Mutations in a minibinder designed against a Bacteroidota peptidyl-prolyl cis-trans isomerase

Target sequence, possibly a single domain of the isomerase: MKRIFLFSILLLMGCMQQAPSHPPVGGFLGEKEMADSKNRTKNLNLMERQQIQEWIKMQDEKFYPMNMNYWVNDSELQNNSRKANGEMISYQYDIYDFDKVKLYETPKENINVSFGHFEELKPVEDALRHMNKNQEVTLLIPSALGFGTYGDQDKIPNDMPLIIKLKVL

Starting sequence of the 67-residue minibinder: MTSEEVRKLFAALESRGYVVTFNAYGYQLVLNEDYRDVYEKLSPEERELFKRFFKEFFGFDDLFKNA

Modelled complex:
Amino acid sequence: MKRIFLFSILLLMGCMQQAPSHPPVGGFLGEKEMADSKNRTKNLNLMERQQIQEWIKMQDEKFYPMNMNYWVNDSELQNNSRKANGEMISYQYDIYDFDKVKLYETPKENINVSFGHFEELKPVEDALRHMNKNQEVTLLIPSALGFGTYGDQDKIPNDMPLIIKLKVL
Amino acid sequence: MTSEEVRKLFAALESRGYVVTFNAYGYQLVLNEDYRDVYEKLSPEERELFKRFFKEFFGFDDLFKNA
């Protein structure tokens, strides 16, 4: 279904599309564009990091940094053993903004999927590899590790950091 | 990082199933494999380029400290 749908869209888009919503895979920036990209992206991420850290300080709940540059409300998660590719997992999560507003009514869910064989936000997958069955955690995810500059083309706008309440089933 | 170093990194990532793209706002991560698994397939030089890319373009220190 998805590949057939994509094939049909590509044929139609080839006739009607004037510009892609994102650059081609493997494209390169010129030197001036690279310098501008470094300044914009680095400054955005540093400001966002400061805002998340200030938000954490206002919470009764404690959050701890993970090596992949997100935060979790479990001080031991980084120290848990990491699940390998091929291991199975079932999980669900809800997504919130930093005003704690739930963005989608139905949680995202994957049942009996195998590490290395499903698509997911990188902090979500990283956390799952350290989580035990029935464990629940809250992730604070910088926008660059979430849906980035494009958002999800729905309720998650450009450059939005995420709160994710994640549960292993 | 130089443009040549970025090109070398992108080639290495693309060949291993990890792709980085860009738009008017800058580079964006395109993820179809786990970061750690892609990182672990890279050579030592490529791993250094990978870490410098995230530090210089995203401000992420020590992305794979315990990888």

The site on the target included a largely helical stretch from Gly30 to Arg49, where charged residues (Glu31, Glu33, Lys38, Lys42) were interspersed with hydrophobic and small polar ones (Met34, Ser37, Thr41, Leu46). Asn67, Met68, Asn69, Arg82, Asn85, Lys122, Leu145 and Thr149 were among the other residues forming this surface.

All structures were modeled, and every statement about binding is a prediction from those models rather than a measurement. Each mutant was made from, and compared with, the working design, meaning the best sequence up to that point. Initially this was the starting design, which could not be placed on the target with confidence.

The first mutant, G26Q/L31E/D62T, altered three binder loop residues whose contacts were unknown. The result was a predicted loss, and the mutations were dropped. The binding mode remained uncertain, leaving no structural basis for blaming any one of them.

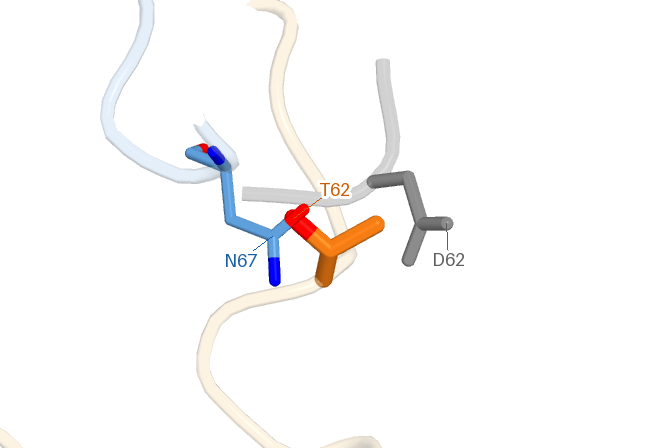
D62T beside target Asn67, with the old side chain in gray, the new one in orange and the target in blue. In every panel, a dashed line is a polar contact in that particular model; some don't hold up in repeat predictions, and the text doesn't count them.

E56I replaced a glutamate in the binder's third helix, also without assignable contacts, with a branched hydrophobic residue. It gave a predicted loss, so Glu56 stayed. Removal of the negative charge may have mattered, but neither model was reliable enough to show how.

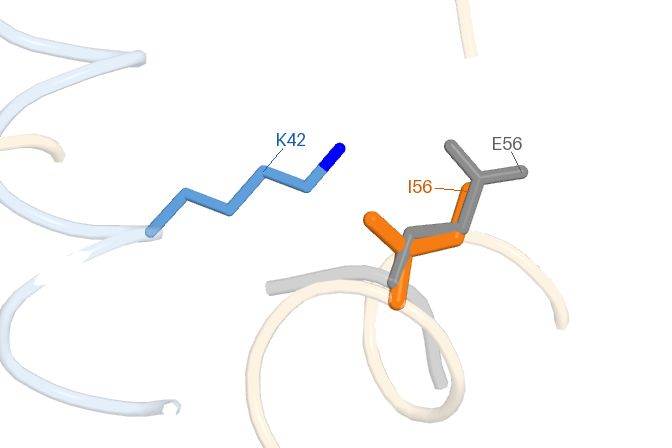
E56I near target Lys42, with the old binder superimposed on the new pose.

N23W/D34S/R36Y introduced two aromatic residues and removed two charges, in binder loops and the second helix. The original residues had no established partners. Predicted binding fell, and the mutant was set aside. Its placement was too doubtful to suggest a cause.

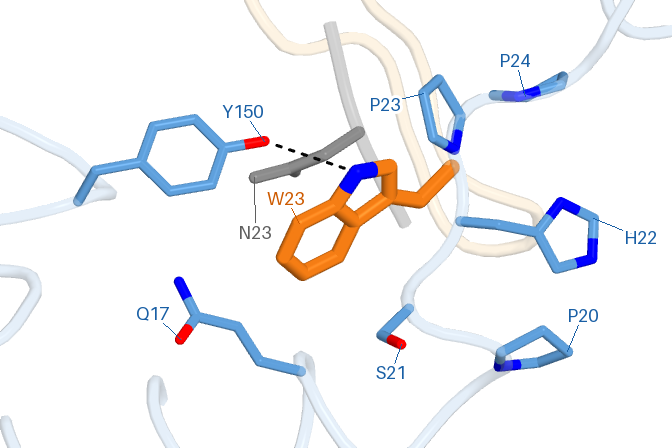
N23W with target Gln17, Pro20 through Pro24, and Tyr150.

E33D shortened an acidic binder loop residue, of undetermined contacts, by one methylene group. The prediction was essentially unchanged, and the starting sequence remained the working design. This conservative exchange preserved the charge and left the binding mode unresolved.

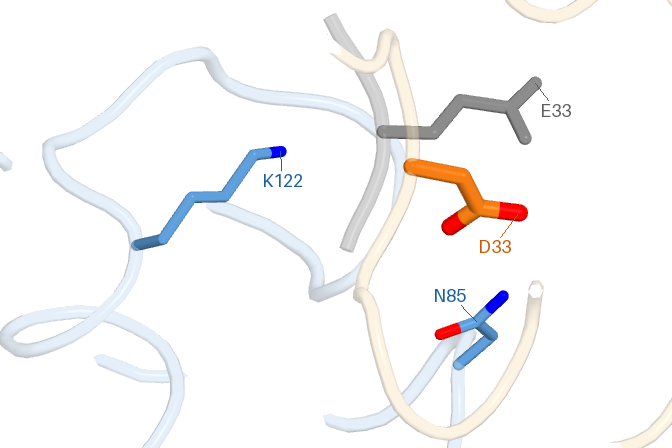
Binder mutation E33D with target Asn85 and Lys122.

S3D placed a carboxylate near the beginning of the binder's first helix, where Ser3 had no known partner. A predicted gain followed, and the mutant became the working design. The complex could now be modeled with confidence, with Asp3 resting against target Met34 and forming a salt bridge to target Lys38. That charge pair plausibly helped settle the binder in one orientation.

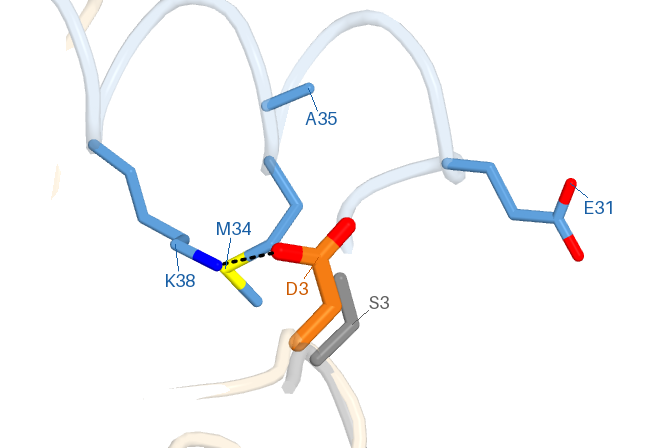
S3D with target Glu31, Met34, Ala35 and Lys38, the old binder being overlaid on the new pose.

D3N/F22Y/G59L changed that aspartate along with two other binder residues. Phe22, in the first strand, had lain against target Leu29, Met34 and Ser37, while Gly59, in a loop, had only grazed target Asn69. The predicted gain was large, and all three mutations were carried forward. Asn3 hydrogen-bonded to target Glu31 and Lys38 and packed against Glu31 and Met34. Tyr22 kept the Leu29 contact and hydrogen-bonded to the backbone of target Gly27, and Leu59 nestled among target Asn45, Leu46, Arg49 and Asn69.

Elsewhere, binder Arg7 acquired a salt bridge to target Glu31, binder Phe58 took over from Phe57 against target Thr41, and binder Glu14 left target Gly26. Leucine probably covered surface that glycine could not, and a neutral amide may have suited a position facing both an acid and a base. The contributions of the three mutations were not separated.

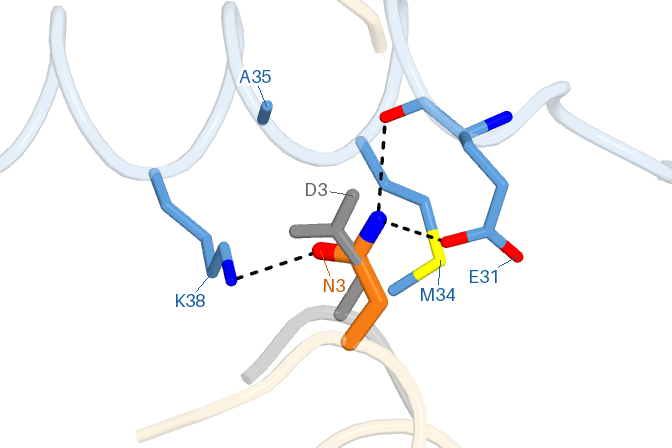
D3N with target Glu31, Met34, Ala35 and Lys38.

E56Q exchanged the carboxylate of binder Glu56, which had packed against target Lys42 and formed a salt bridge with it, for an amide. This caused a large predicted loss and was rejected. The binder could no longer be positioned reliably. Because glutamine is close to glutamate in size, the charge was the likely requirement, consistent with the earlier result for isoleucine.

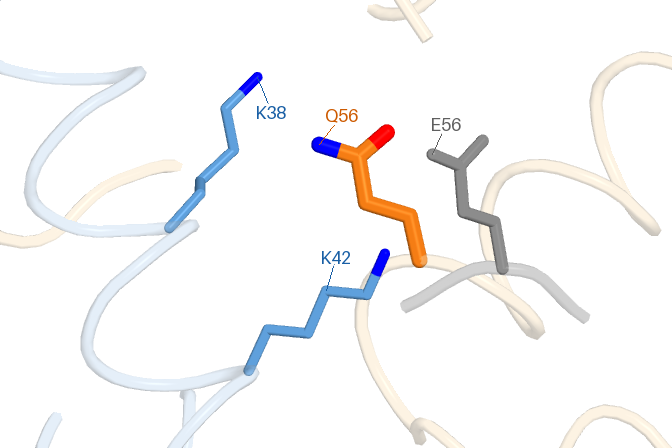
E56Q with target Lys38 and Lys42.

A24L enlarged a binder loop alanine that had made only glancing contact with target Leu29, Glu33, Asp36 and Ser37. Predicted binding stayed about level, and the mutation was not adopted. Leu24 leaned on target Glu33, and binder Thr21 reached target Val25. The added packing apparently offered little, perhaps because an acidic residue is a poor partner for leucine.

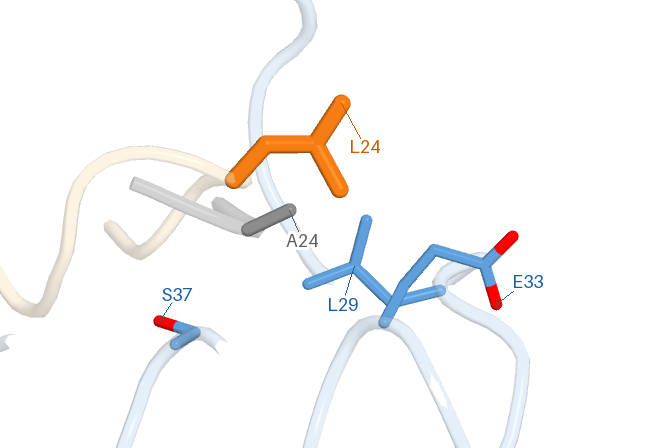
A24L with target Leu29, Glu33 and Ser37.

A24H put a polar aromatic ring in place of the same lightly engaged alanine. It produced a predicted gain and joined the working design. His24 itself merely brushed target Arg40, so its own contacts did not explain the result. Around it, binder Tyr22 moved from target Leu29 to target Glu33, binder Tyr27 met target Met34, and binder Gln28 hydrogen-bonded to target Thr149. Binder Asn3 gave up its packing against target Glu31, and binder Tyr25 lost a backbone hydrogen bond to Arg40. The benefit may have come indirectly from this rearrangement, which leucine had not produced.

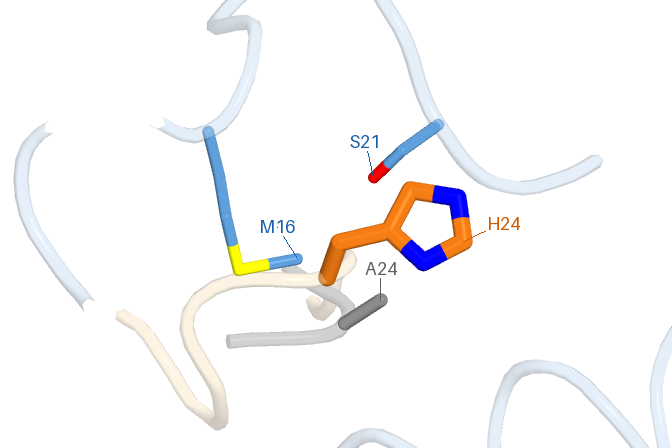
A24H with target Met16 and Ser21, after superposition of the old binder on the new pose.

F60M substituted a flexible thioether side chain for a binder loop phenylalanine that had sat against target Met68 and Leu145. A large predicted loss resulted, and Phe60 was retained. Met60 touched the same residues, but the neighboring backbone hydrogen bond between binder Asp61 and target Asn67 disappeared. Binder Tyr22 shifted back toward target Leu29, and binder Tyr27 left target Met34. New contacts from binder Gln28 and Asp34 to target Tyr150 and Arg129, respectively, did not compensate. The rigid ring probably fitted this hydrophobic patch better and supported the adjoining backbone.

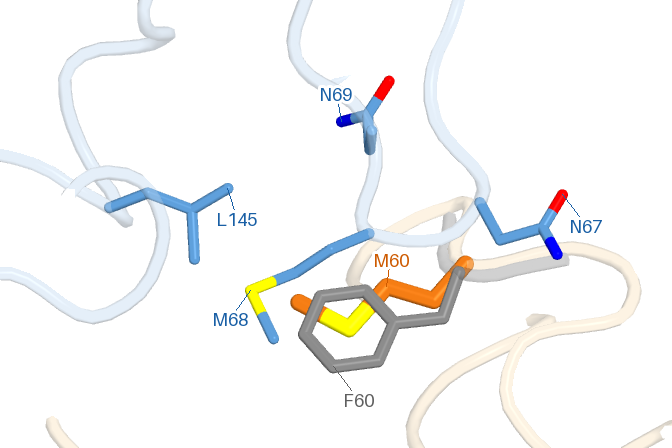
F60M with target Asn67, Met68, Asn69 and Leu145.

N3S/R36M/L59R involved three separate parts of the binder. Asn3 had hydrogen-bonded to target Glu31 and Lys38 and touched Met34, Arg36 had lain against the like-charged target Arg82, and Leu59 had occupied the patch around target Leu46 and Arg49. The combination brought a large predicted loss and was discarded. No dependable model of the complex emerged. Arginine at position 59 could have been repelled by Arg49, and serine may have been too short to bridge the partners of Asn3, but neither was tested alone.

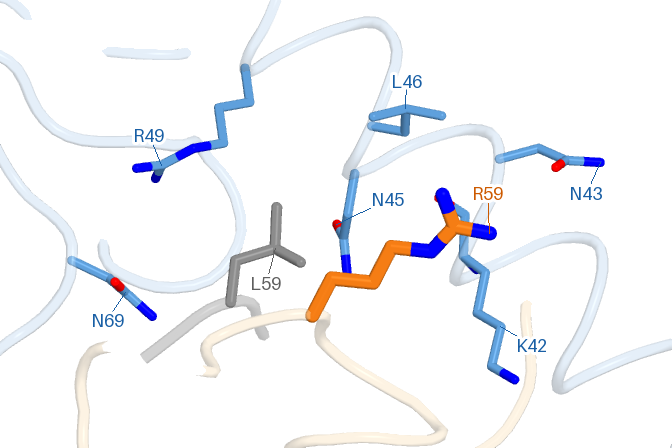
L59R with target Lys42, Asn43, Asn45, Leu46, Arg49 and Asn69.

R7V put a small hydrophobic residue in the binder's first helix, where Arg7 had formed a salt bridge with target Glu31. The outcome was a predicted loss, leaving the working design unaltered. Val7 made no persistent target contact. Hydrogen bonds from binder Asn3 to target Glu31 and from the binder Asp62 backbone to target Asn67 also vanished, as did the packing of binder Tyr27 against target Met34. The salt bridge may therefore have steadied other contacts as well.

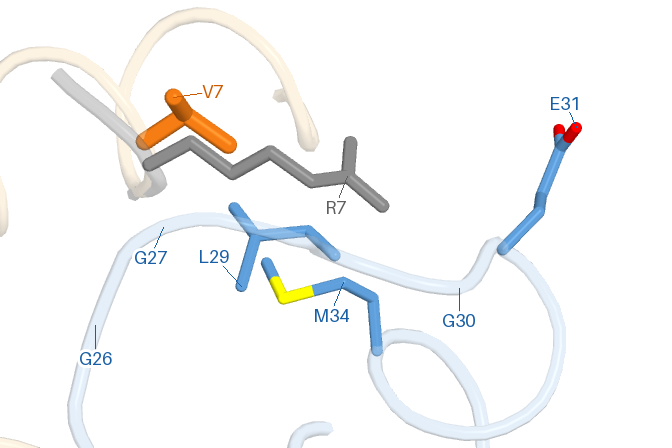
R7V with target Gly26, Gly27, Leu29, Gly30, Glu31 and Met34.

E33W installed a bulky indole at binder Glu33, which had hydrogen-bonded to target Lys122 through its backbone. Binding was predicted to weaken, and the glutamate was kept. The backbone bond survived, but the adjacent binder Asp34 switched its salt bridge from target Arg82 to Arg129, and binder Tyr22 and Tyr27 lost contact with target Glu33 and Met34, respectively. Since aspartate had been tolerated in the starting design, either the added bulk or the missing negative charge near Lys122 could have been responsible.

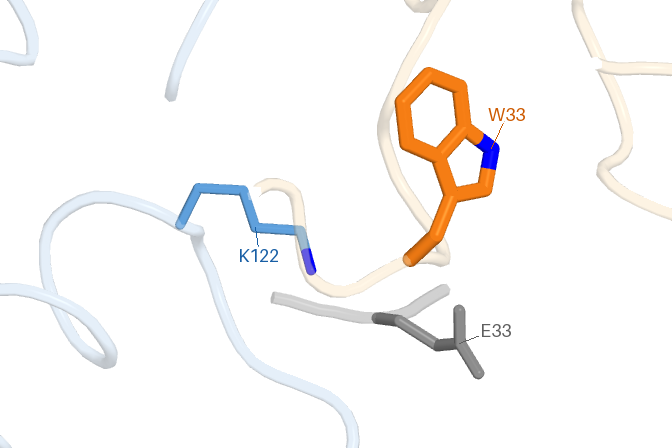
Binder mutation E33W beside target Lys122.

Q28S shortened the residue in the binder's second strand that had hydrogen-bonded to target Thr149. The predicted loss was large, and the mutant went no further. Ser28 had no lasting contact with the target, and binder Tyr22 again traded target Glu33 for Leu29. Although serine can form hydrogen bonds, it probably lacked the reach needed here.

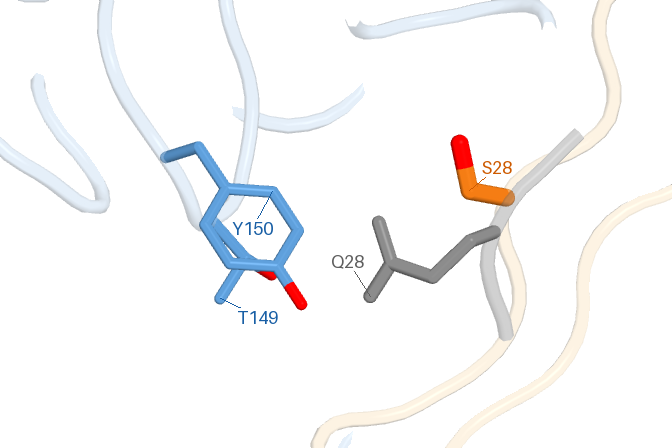
Q28S with target Thr149 and Tyr150.

Y22Q replaced the binder tyrosine lying across target Glu33, Met34 and Ser37 with a flexible amide. This led to a predicted loss, so Tyr22 remained. Gln22 packed against target Leu29, Met34 and Ser37 and hydrogen-bonded to Ser37 and the Met34 backbone. However, binder Val6 and Tyr27 both lost contact with Met34, and the binder Asp62 backbone released target Asn67. The new hydrogen bonds seemingly did not make up for the poorer hydrophobic enclosure of Met34.

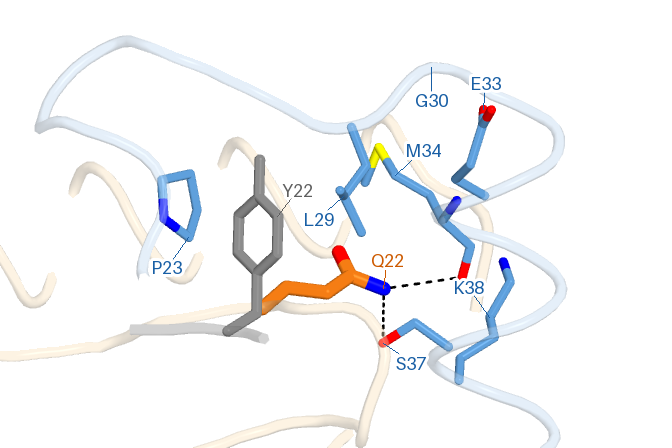
Y22Q with target residues including Leu29, Glu33, Met34, Ser37 and Lys38.

R7L exchanged binder Arg7, the salt-bridge partner of target Glu31, for a hydrophobic residue longer than valine and better suited to a helix. It registered a predicted loss and was not retained. Leu7 reached target Met34, but binder Tyr27 no longer did, and binder Asn3 lost its hydrogen bond to Glu31. Taken together, the valine and leucine results pointed to the missing charge pair as the likely cause.

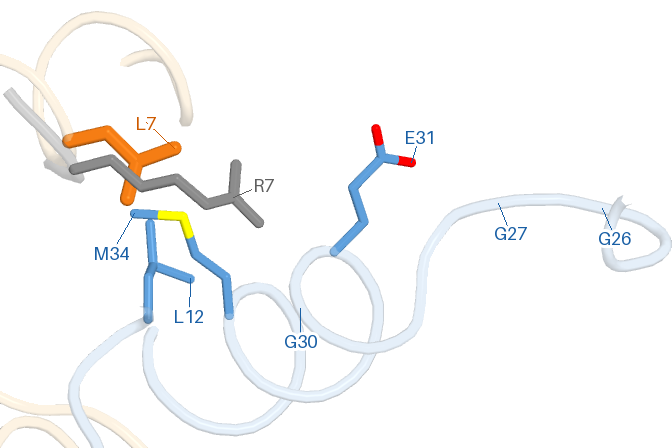
R7L with target residues including Gly27, Gly30, Glu31 and Met34.

D37Y/L59K/F60W altered binder Asp37, a second-helix residue hydrogen-bonded to target Asn85, together with Leu59 and Phe60, which had covered the target patches around Leu46 and Met68. A large predicted loss ruled the mutant out. Its position on the target was uncertain, so new contacts could not be assigned. A broken hydrogen bond, a lysine near target Arg49 and an oversized ring at position 60 were all possible contributors.

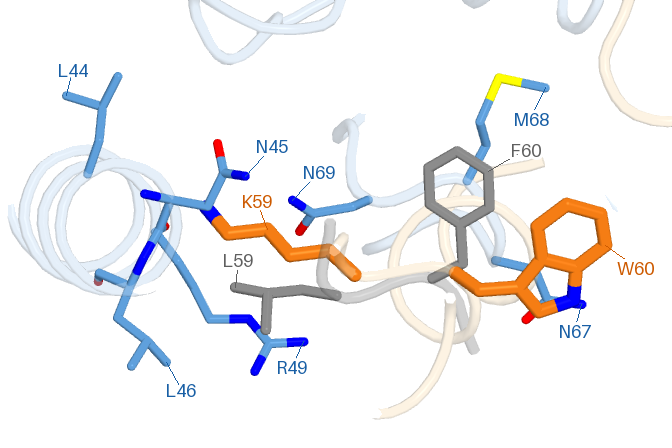
L59K/F60W with target Asn45, Leu46, Arg49, Asn67, Met68 and Asn69, the mutant being overlaid on the earlier design's pose.

The best design overall was the one obtained with A24H, which differed from the start by S3N/F22Y/A24H/G59L. It showed a large predicted gain over the starting design and had a confidently modeled interface.

Final sequence: MTNEEVRKLFAALESRGYVVTYNHYGYQLVLNEDYRDVYEKLSPEERELFKRFFKEFFLFDDLFKNA

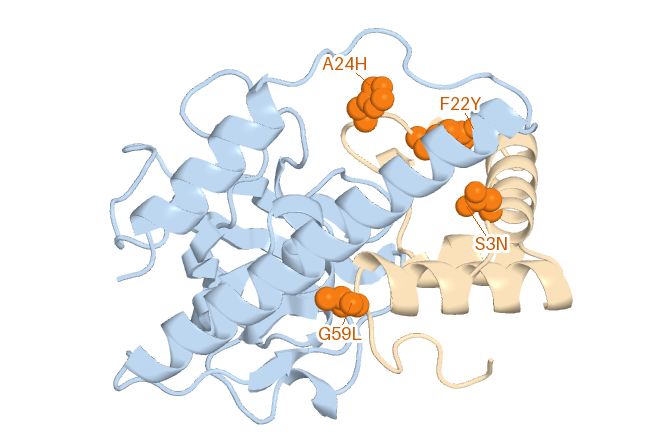
The whole final complex, with the target in pale blue, the binder in pale orange and the side chains changed by S3N/F22Y/A24H/G59L as orange spheres.

The predictions favored a binder that matched the charges along the target's helical stretch, with a positive Arg7 opposite target Glu31, a negative Glu56 opposite target Lys42, and a hydrogen-bonding Asn3 between target Glu31 and Lys38. They also favored aromatic and hydrophobic cover, with Tyr22 and Tyr27 around target Met34, Leu59 against target Leu46 and Arg49, and Phe60 on target Met68 and Leu145. Position 28 appeared to need a polar side chain long enough to reach target Thr149, and histidine was preferred at position 24, probably for indirect reasons. Support for Asn3 and Leu59 came only from combined mutations, while binder Tyr27, Phe57 and Phe58 lined the interface but were never varied.

The predictions argued against neutralizing binder positions 7 or 56, removing the rings at 22 or 60, shortening Gln28, or placing tryptophan at 33, and less certainly against a positive charge at 59. Added contacts did not by themselves improve predicted binding, particularly when they came at the expense of a salt bridge or the packing around target Met34.